# A minibinder against an ArsC/Spx/MgsR family protein from Lactococcus

The binder covers a surface formed by two segments of its target, an ArsC/Spx/MgsR family protein from Lactococcus. One is a helix bearing leucine and alanine side chains, together with the loop that follows it. The other is the start of a second helix, where a phenylalanine sits beside an asparagine and an aspartate.

Target sequence: MLKKYKNNKIIRIYSHGRNTSDKQAVAWFKSRGFEICEKKMYHLSKENLLQILALTEQGFTEILKHRAGEGTALRNKLDAIQALGFNDSVAYIVKNPDVLKSPIIFGDHKLLVGFNAEEIRKFIPKRYRKVAVKASEQSRKSDKKGKEV

Starting minibinder, 91 residues: MERVRRRADRFMRDLAEFLRRDTPETKRRVEAVIEELRRIGEEEPPTGGPSSPEGDIGSILAFHEAYPGSPIMFRIAAEELLKALRRIKAQ

In silico complex, binder last:
């Protein structure tokens, strides 16, 4: 597979590895030559969870699953988290990673929860976008000089 | 602990008002709450474990300090502090 981009910063992908969205996210990055660190959600550390929370806009709500059938184990876990304080919530999630949405994709400053073909493009390095903009600007500047003459 | 409990109603009011209406004034009040809580924790480190509301406050303040200048992290810290203070009042 031909690489499209070189990226000096690693992209971290945590997933349960079971659904189409997980596979789509990994394939998207690999087909574009990104350096990625793939891990199963059960390998997510406390430190990684805090880093992810720091990149959210809504906190725990953004990364926790919302839908679970009444009386299921997942519903019970989600309800239990609501009764926990901050430290206990973090510890509980690390021990019960099935409560997390999948995939969780992040770098130093960017987060994407779930696969979205449009939003995932935010991980493309700016230098590839700046090169395209410069080429367009040079073409417009040449046109303007021709008009002045 | 007792200084936090004694001041808890004021802290909770200021946190809740910011969460209801995010204005420069309400934000400044929350910044003052965070600073006051930081000073209390420095002078009297918490004796409760990590599951205690005092442990939560310490962790939330550290989490907020690690990511300065993020408006979203400021709001998350305010929410989590309010939750921890409610638990202190309920004791």

The binder's third helix lies against target G85, F86 and N87 and reaches across to L50, L53 and A54. The loop before it hydrogen-bonds to target N87 and D88, while the fourth helix meets A54, F86 and the target loop from T56 to G59.

All structures and binding outcomes here are computed predictions, not laboratory measurements. Each mutant is made from the running best, initially the starting design, and compared with it. Mutations always refer to the binder.

## 1. D56H

For D56H, the model expects binding to fall sharply. Binder D56, in the third helix, rests against target G85 and F86 and hydrogen-bonds to the backbone of F86 and N87 and to the N87 side chain. With histidine, no reliable complex is predicted. A compact carboxylate suits the exposed backbone amides at the start of a helix, and a larger, mostly neutral ring is probably a poor substitute.

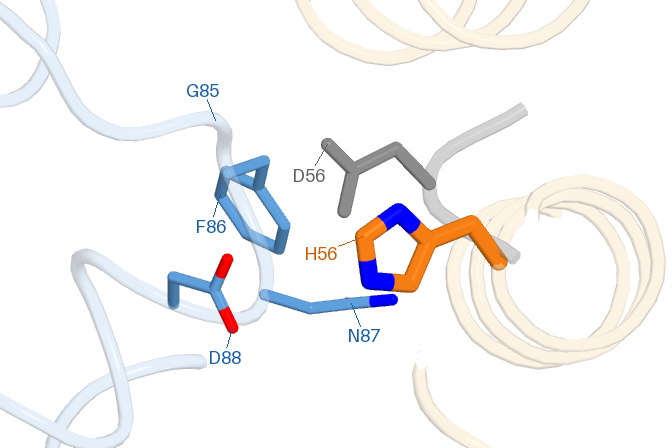
Binder D56H, with the old side chain in gray, the new one in orange, and target G85, F86, N87 and D88 in blue. In every panel, a dashed line is a polar contact in that particular model; the text goes by what most predictions agree on, which may be fewer bonds.

## 2. D56T

The D56T mutant is dropped, as it is predicted to bind far worse. The model cannot settle on a placement for it. Threonine can form hydrogen bonds, but its short, branched, uncharged side chain presumably cannot reproduce those that aspartate makes with target F86 and N87.

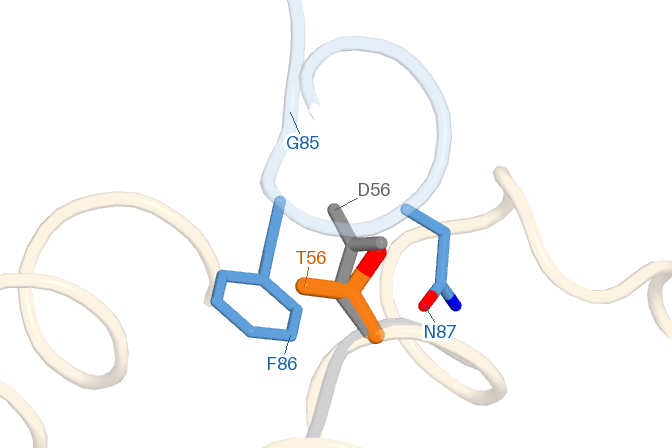
Binder D56T, laid onto the earlier design's pose, with target G85, F86 and N87.

## 3. D56P and E80I

What D56P and E80I do together is greatly reduce predicted binding. Proline removes the hydrogen-bonding side chain at binder position 56 and can distort a helix. Isoleucine replaces a fourth-helix glutamate that lies against target F86. No dependable structure emerges, and since losing D56 could be enough to explain this, the effect of E80I remains unknown.

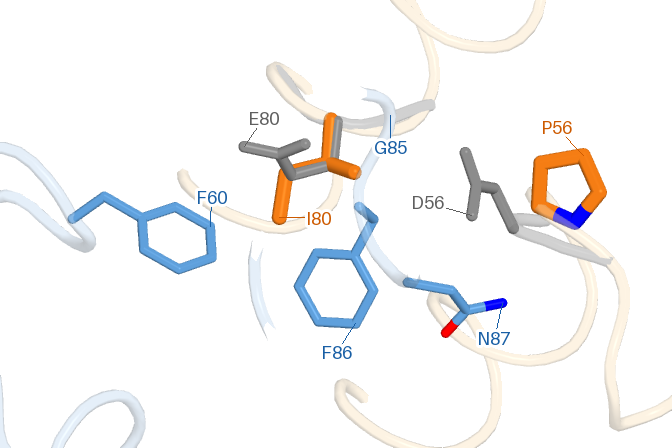
Binder D56P and E80I, superimposed on the earlier design's pose, with target F60, G85, F86 and N87.

## 4. S59Y and Y67H

The predicted outcome for S59Y with Y67H, set against the running best, is a large loss of binding. Binder S59, a helical turn beyond D56, touches target F86 and hydrogen-bonds to N87. Binder Y67, in the following loop, leans on target A54. The mutant has no convincing docked position. Tyrosine may be too bulky for the serine's place, and histidine offers less nonpolar surface than tyrosine, but the effects cannot be separated.

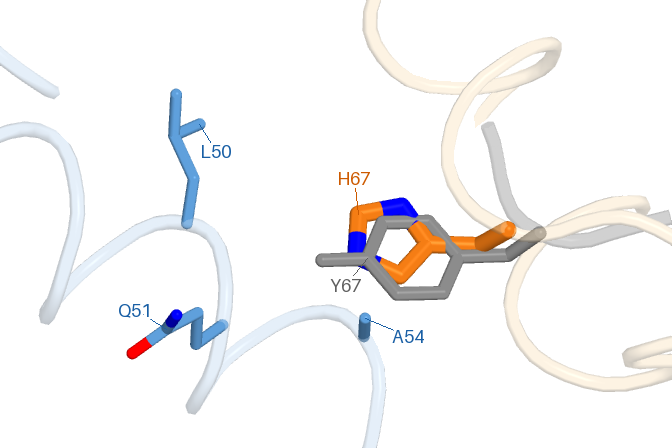
Binder Y67H near target L50, Q51 and A54.

## 5. F63D

The F63D mutant probably binds much less strongly, according to the model. Binder F63, in the third helix, bridges the two target segments by contacting L50, L53, A54 and F86. With aspartate, the binder is no longer placed reliably. The likely cause is the loss of a large hydrophobic ring, compounded by the cost of burying a charge among nonpolar groups.

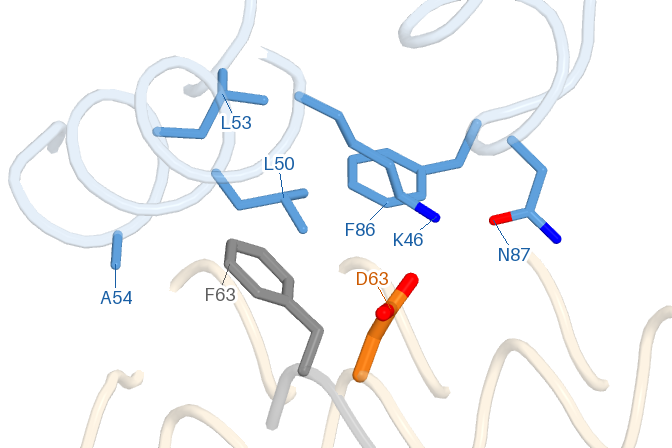
Binder F63D with target K46, L50, L53, A54, F86 and N87.

## 6. D56A and I72P

For D56A with I72P, the model expects a steep fall in binding. Alanine has no side-chain group that can hydrogen-bond to target F86 or N87. Proline replaces a fourth-helix isoleucine that touches target T56 and E57. The complex is too uncertain to show new contacts, and either mutation could contribute.

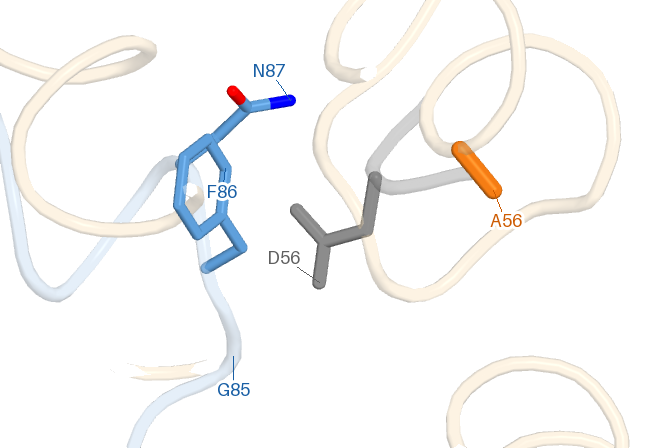
Binder D56A, placed on the earlier design's pose, beside target G85, F86 and N87.

## 7. D56N and R87K

The mutant carrying D56N and R87K is set aside, with far weaker predicted binding. Binder N56 keeps the hydrogen bonds to target F86 and N87 and still touches G85, but no longer nestles against F86. Binder F63 also loses target A54. In the fourth helix, binder R87 only grazes target G85, whereas K87 hydrogen-bonds to the backbone of target A83.

Asparagine is nearly aspartate's shape without its charge. The loss therefore suggests that negative charge matters at the partially positive start of the target helix, although this pair does not isolate D56N.

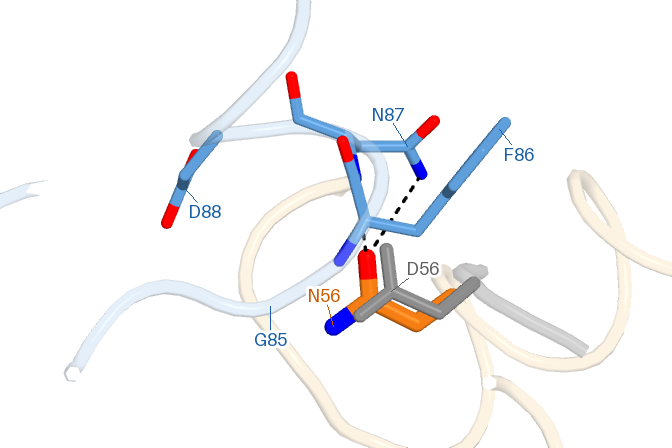
Binder D56N with target G85, F86, N87 and D88.

## 8. F63S and R87K

The joint effect of F63S and R87K is to cut predicted binding severely. No trustworthy arrangement of the two proteins is found. Serine is too small and polar to cover target L50, L53, A54 and F86, which makes it a likelier cause than the conservative change at peripheral binder position 87. Read alongside F63D, this points to the missing ring as a problem in itself.

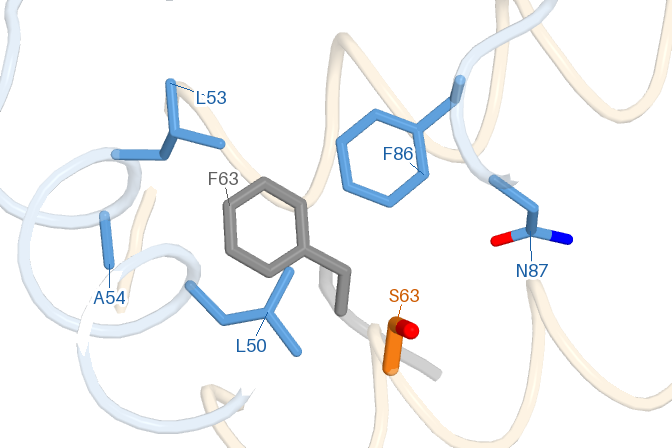
Binder F63S with target L50, L53, A54, F86 and N87.

## 9. D56L

Relative to the running best, the computed binding outcome for D56L is a heavy loss. The model finds no well-defined complex. Leucine branches at the same atom as aspartate but has neither charge nor side-chain hydrogen bonds, so it would probably leave the polar groups of target F86 and N87 without a partner.

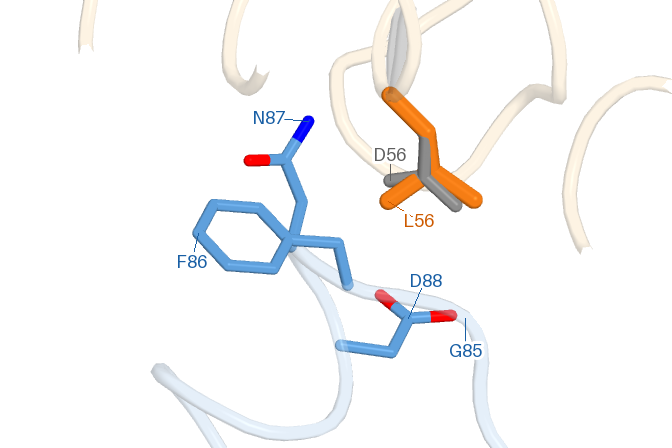
Binder D56L, overlaid on the earlier design's pose, with target G85, F86, N87 and D88.

## 10. G58R

The G58R mutant is predicted to bind more strongly, and it replaces the starting design as the running best. Neither glycine nor arginine at this third-helix position makes a lasting contact with the target, so contacts do not explain the gain. Arginine favors helices much more than glycine does, and it may steady the segment that carries binder D56, S59 and F63.

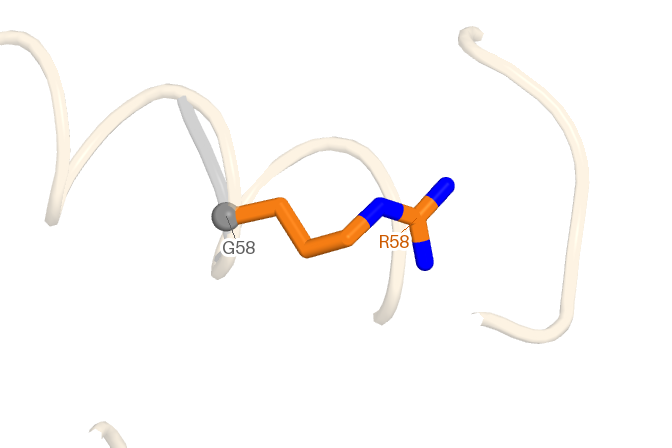
Binder G58R, with no target residue close enough to be drawn.

## 11. E17A and I72M

For E17A with I72M, the model expects binding to rise, and both join G58R in the running best. Binder position 17, in the first helix, has no persistent target contact before or after. Binder I72 touches target T56 and E57, while the more flexible M72 keeps only E57. Elsewhere, binder Y67 gains contact with target Q51. A small resettling of the interface or alanine's preference for helices could be responsible, and neither mutation can be credited alone.

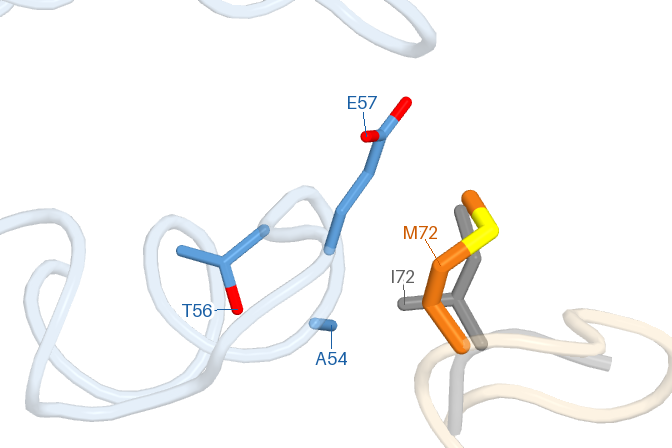
Binder I72M beside target A54, T56 and E57.

## 12. M73A and R87K

The mutant with M73A and R87K is kept: it is predicted to bind better and becomes the running best. In the fourth helix, binder M73 presses against target A54, which A73 merely brushes. Binder K87, like the arginine before it, stays at the margin, skimming target L84 and G85.

Other contacts shift too. Binder Y67 gains a hydrogen bond to the backbone of target Q51, and binder S70 settles against target A54 and bonds to its backbone. Binder F63 loses target L53, and binder I76 loses target G59. Removing methionine's bulk may let the binder loop approach the target helix, though R87K could share in the gain.

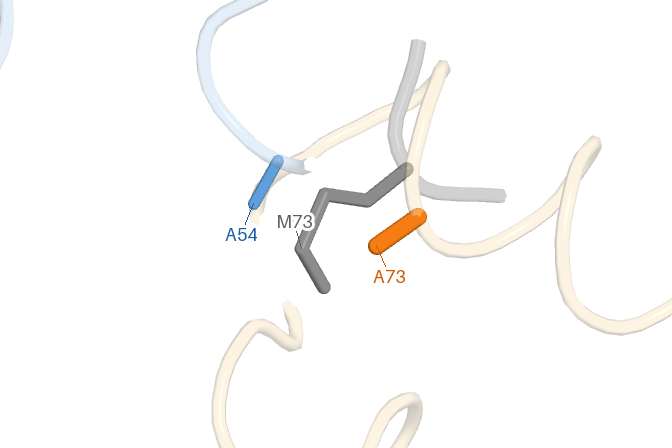
Binder M73A next to target A54.

## 13. D56R and F63I

What D56R and F63I do is lower predicted binding drastically. Arginine brings a long, positive side chain to the place where aspartate bonds to target F86 and N87. Isoleucine remains hydrophobic but probably lacks the ring's reach across target L50, A54 and F86. No credible complex is obtained, and because every earlier mutant lacking D56 also fares badly, this says little about F63I alone.

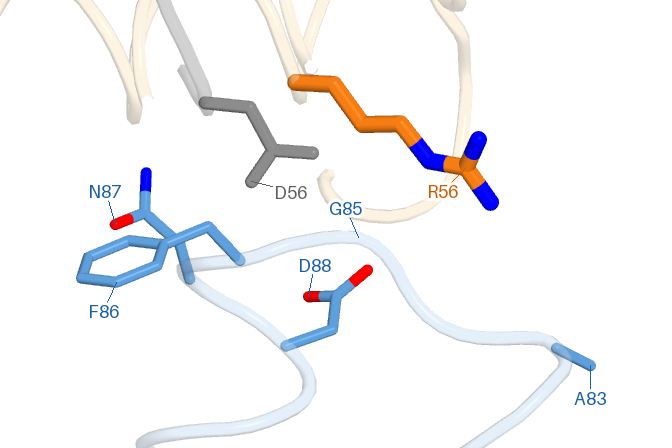
Binder D56R with target A83, G85, F86, N87 and D88.

## 14. S70R

The predicted binding outcome for S70R, compared with the running best, is about even, and serine stays. In the binder loop, S70 touches target A54 and hydrogen-bonds to its backbone. The longer arginine gives this up and bonds instead to target H109 and the backbone of D108. The new interactions appear roughly to repay the old.

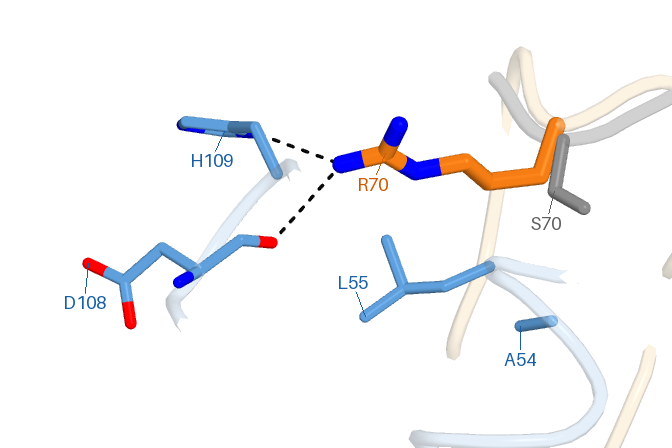
Binder S70R with target A54, L55, D108 and H109.

## 15. I60F

The I60F mutant is expected to bind far less strongly and is not retained. Binder I60, in the third helix, lies against target F86. Phenylalanine touches both F86 and N87, and binder I76 also comes into contact with F86. However, the backbones of binder P50 and G55 lose their hydrogen bonds to target N87, and binder S51 loses its bond to target D88. The larger ring seems to push the binder out of register with these polar partners.

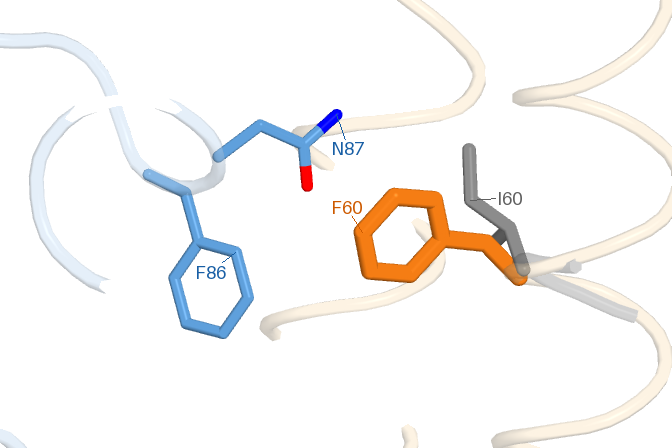
Binder I60F, with the old binder laid onto the new pose, beside target F86 and N87.

## 16. I60W and I76V

For I60W with I76V, the model expects binding to fall a long way, so neither is carried forward. Binder W60 still touches target F86, while position 76 in the fourth helix trades target L53 for Q58. Binder F63 and M72 gain target L53, and binder P71 gains target L55. Against this, binder D56 loses its hydrogen bond to the target N87 side chain, binder Y67 loses its bond to the Q51 backbone, and M72 leaves target T56. As with I60F, extra bulk plausibly disturbs the hydrogen bonds, although I76V may contribute.

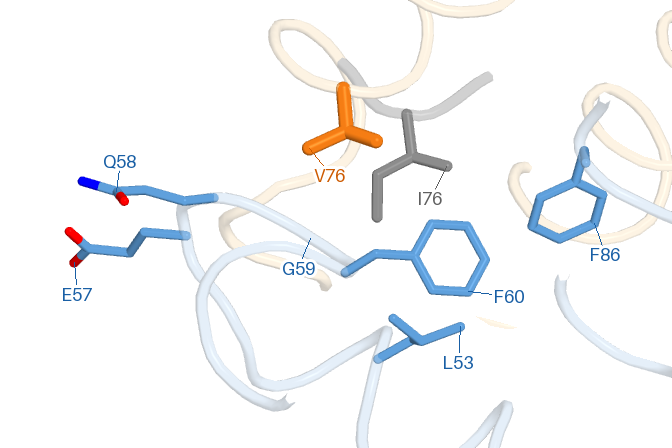
Binder I76V with target L53, E57, Q58, G59, F60 and F86.

## The best design and what the target asks of it

The best design of the series is mutant 12, which carries E17A, G58R, I72M, M73A and R87K. It is predicted to bind far better than the start, and its interface is modelled with confidence.

Final sequence: MERVRRRADRFMRDLAAFLRRDTPETKRRVEAVIEELRRIGEEEPPTGGPSSPEGDIRSILAFHEAYPGSPMAFRIAAEELLKALRKIKAQ

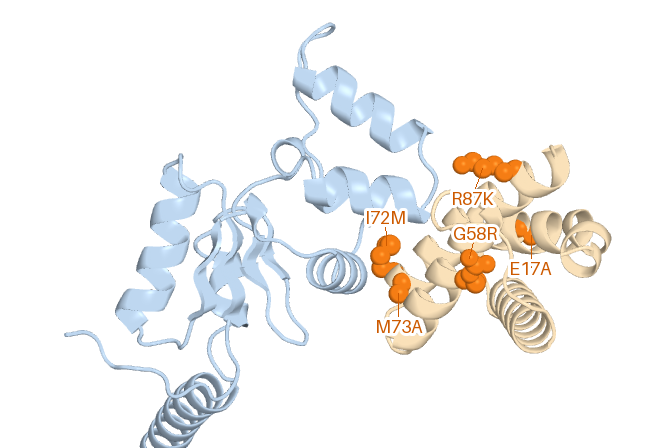
The whole final complex, with the target in pale blue, the binder in pale orange, and side chains that differ from the start as orange spheres.

The predictions favor aspartate at binder position 56, facing the start of the target helix at F86 and N87. Binder S51, S59 and the backbones of P50 and G55 complete the hydrogen bonding to target N87 and D88. Beside this polar anchor, they favor phenylalanine at binder position 63, spanning target L50, A54 and F86, and a moderately sized isoleucine at position 60.

Further along, the favored design has binder Y67 and S70 bonding to the target backbone at Q51 and A54, with arginine tolerated at position 70. Methionine at binder position 72 lies along the target loop from T56 to G59, next to a small residue at 73, though each arrives with a second mutation. Arginine is favored over glycine at binder position 58, perhaps for helix stability.

The predictions argue against replacing binder D56, putting a small polar or charged residue at 63, or fitting an aromatic ring at 60, where added packing comes with the loss of hydrogen bonds to target N87.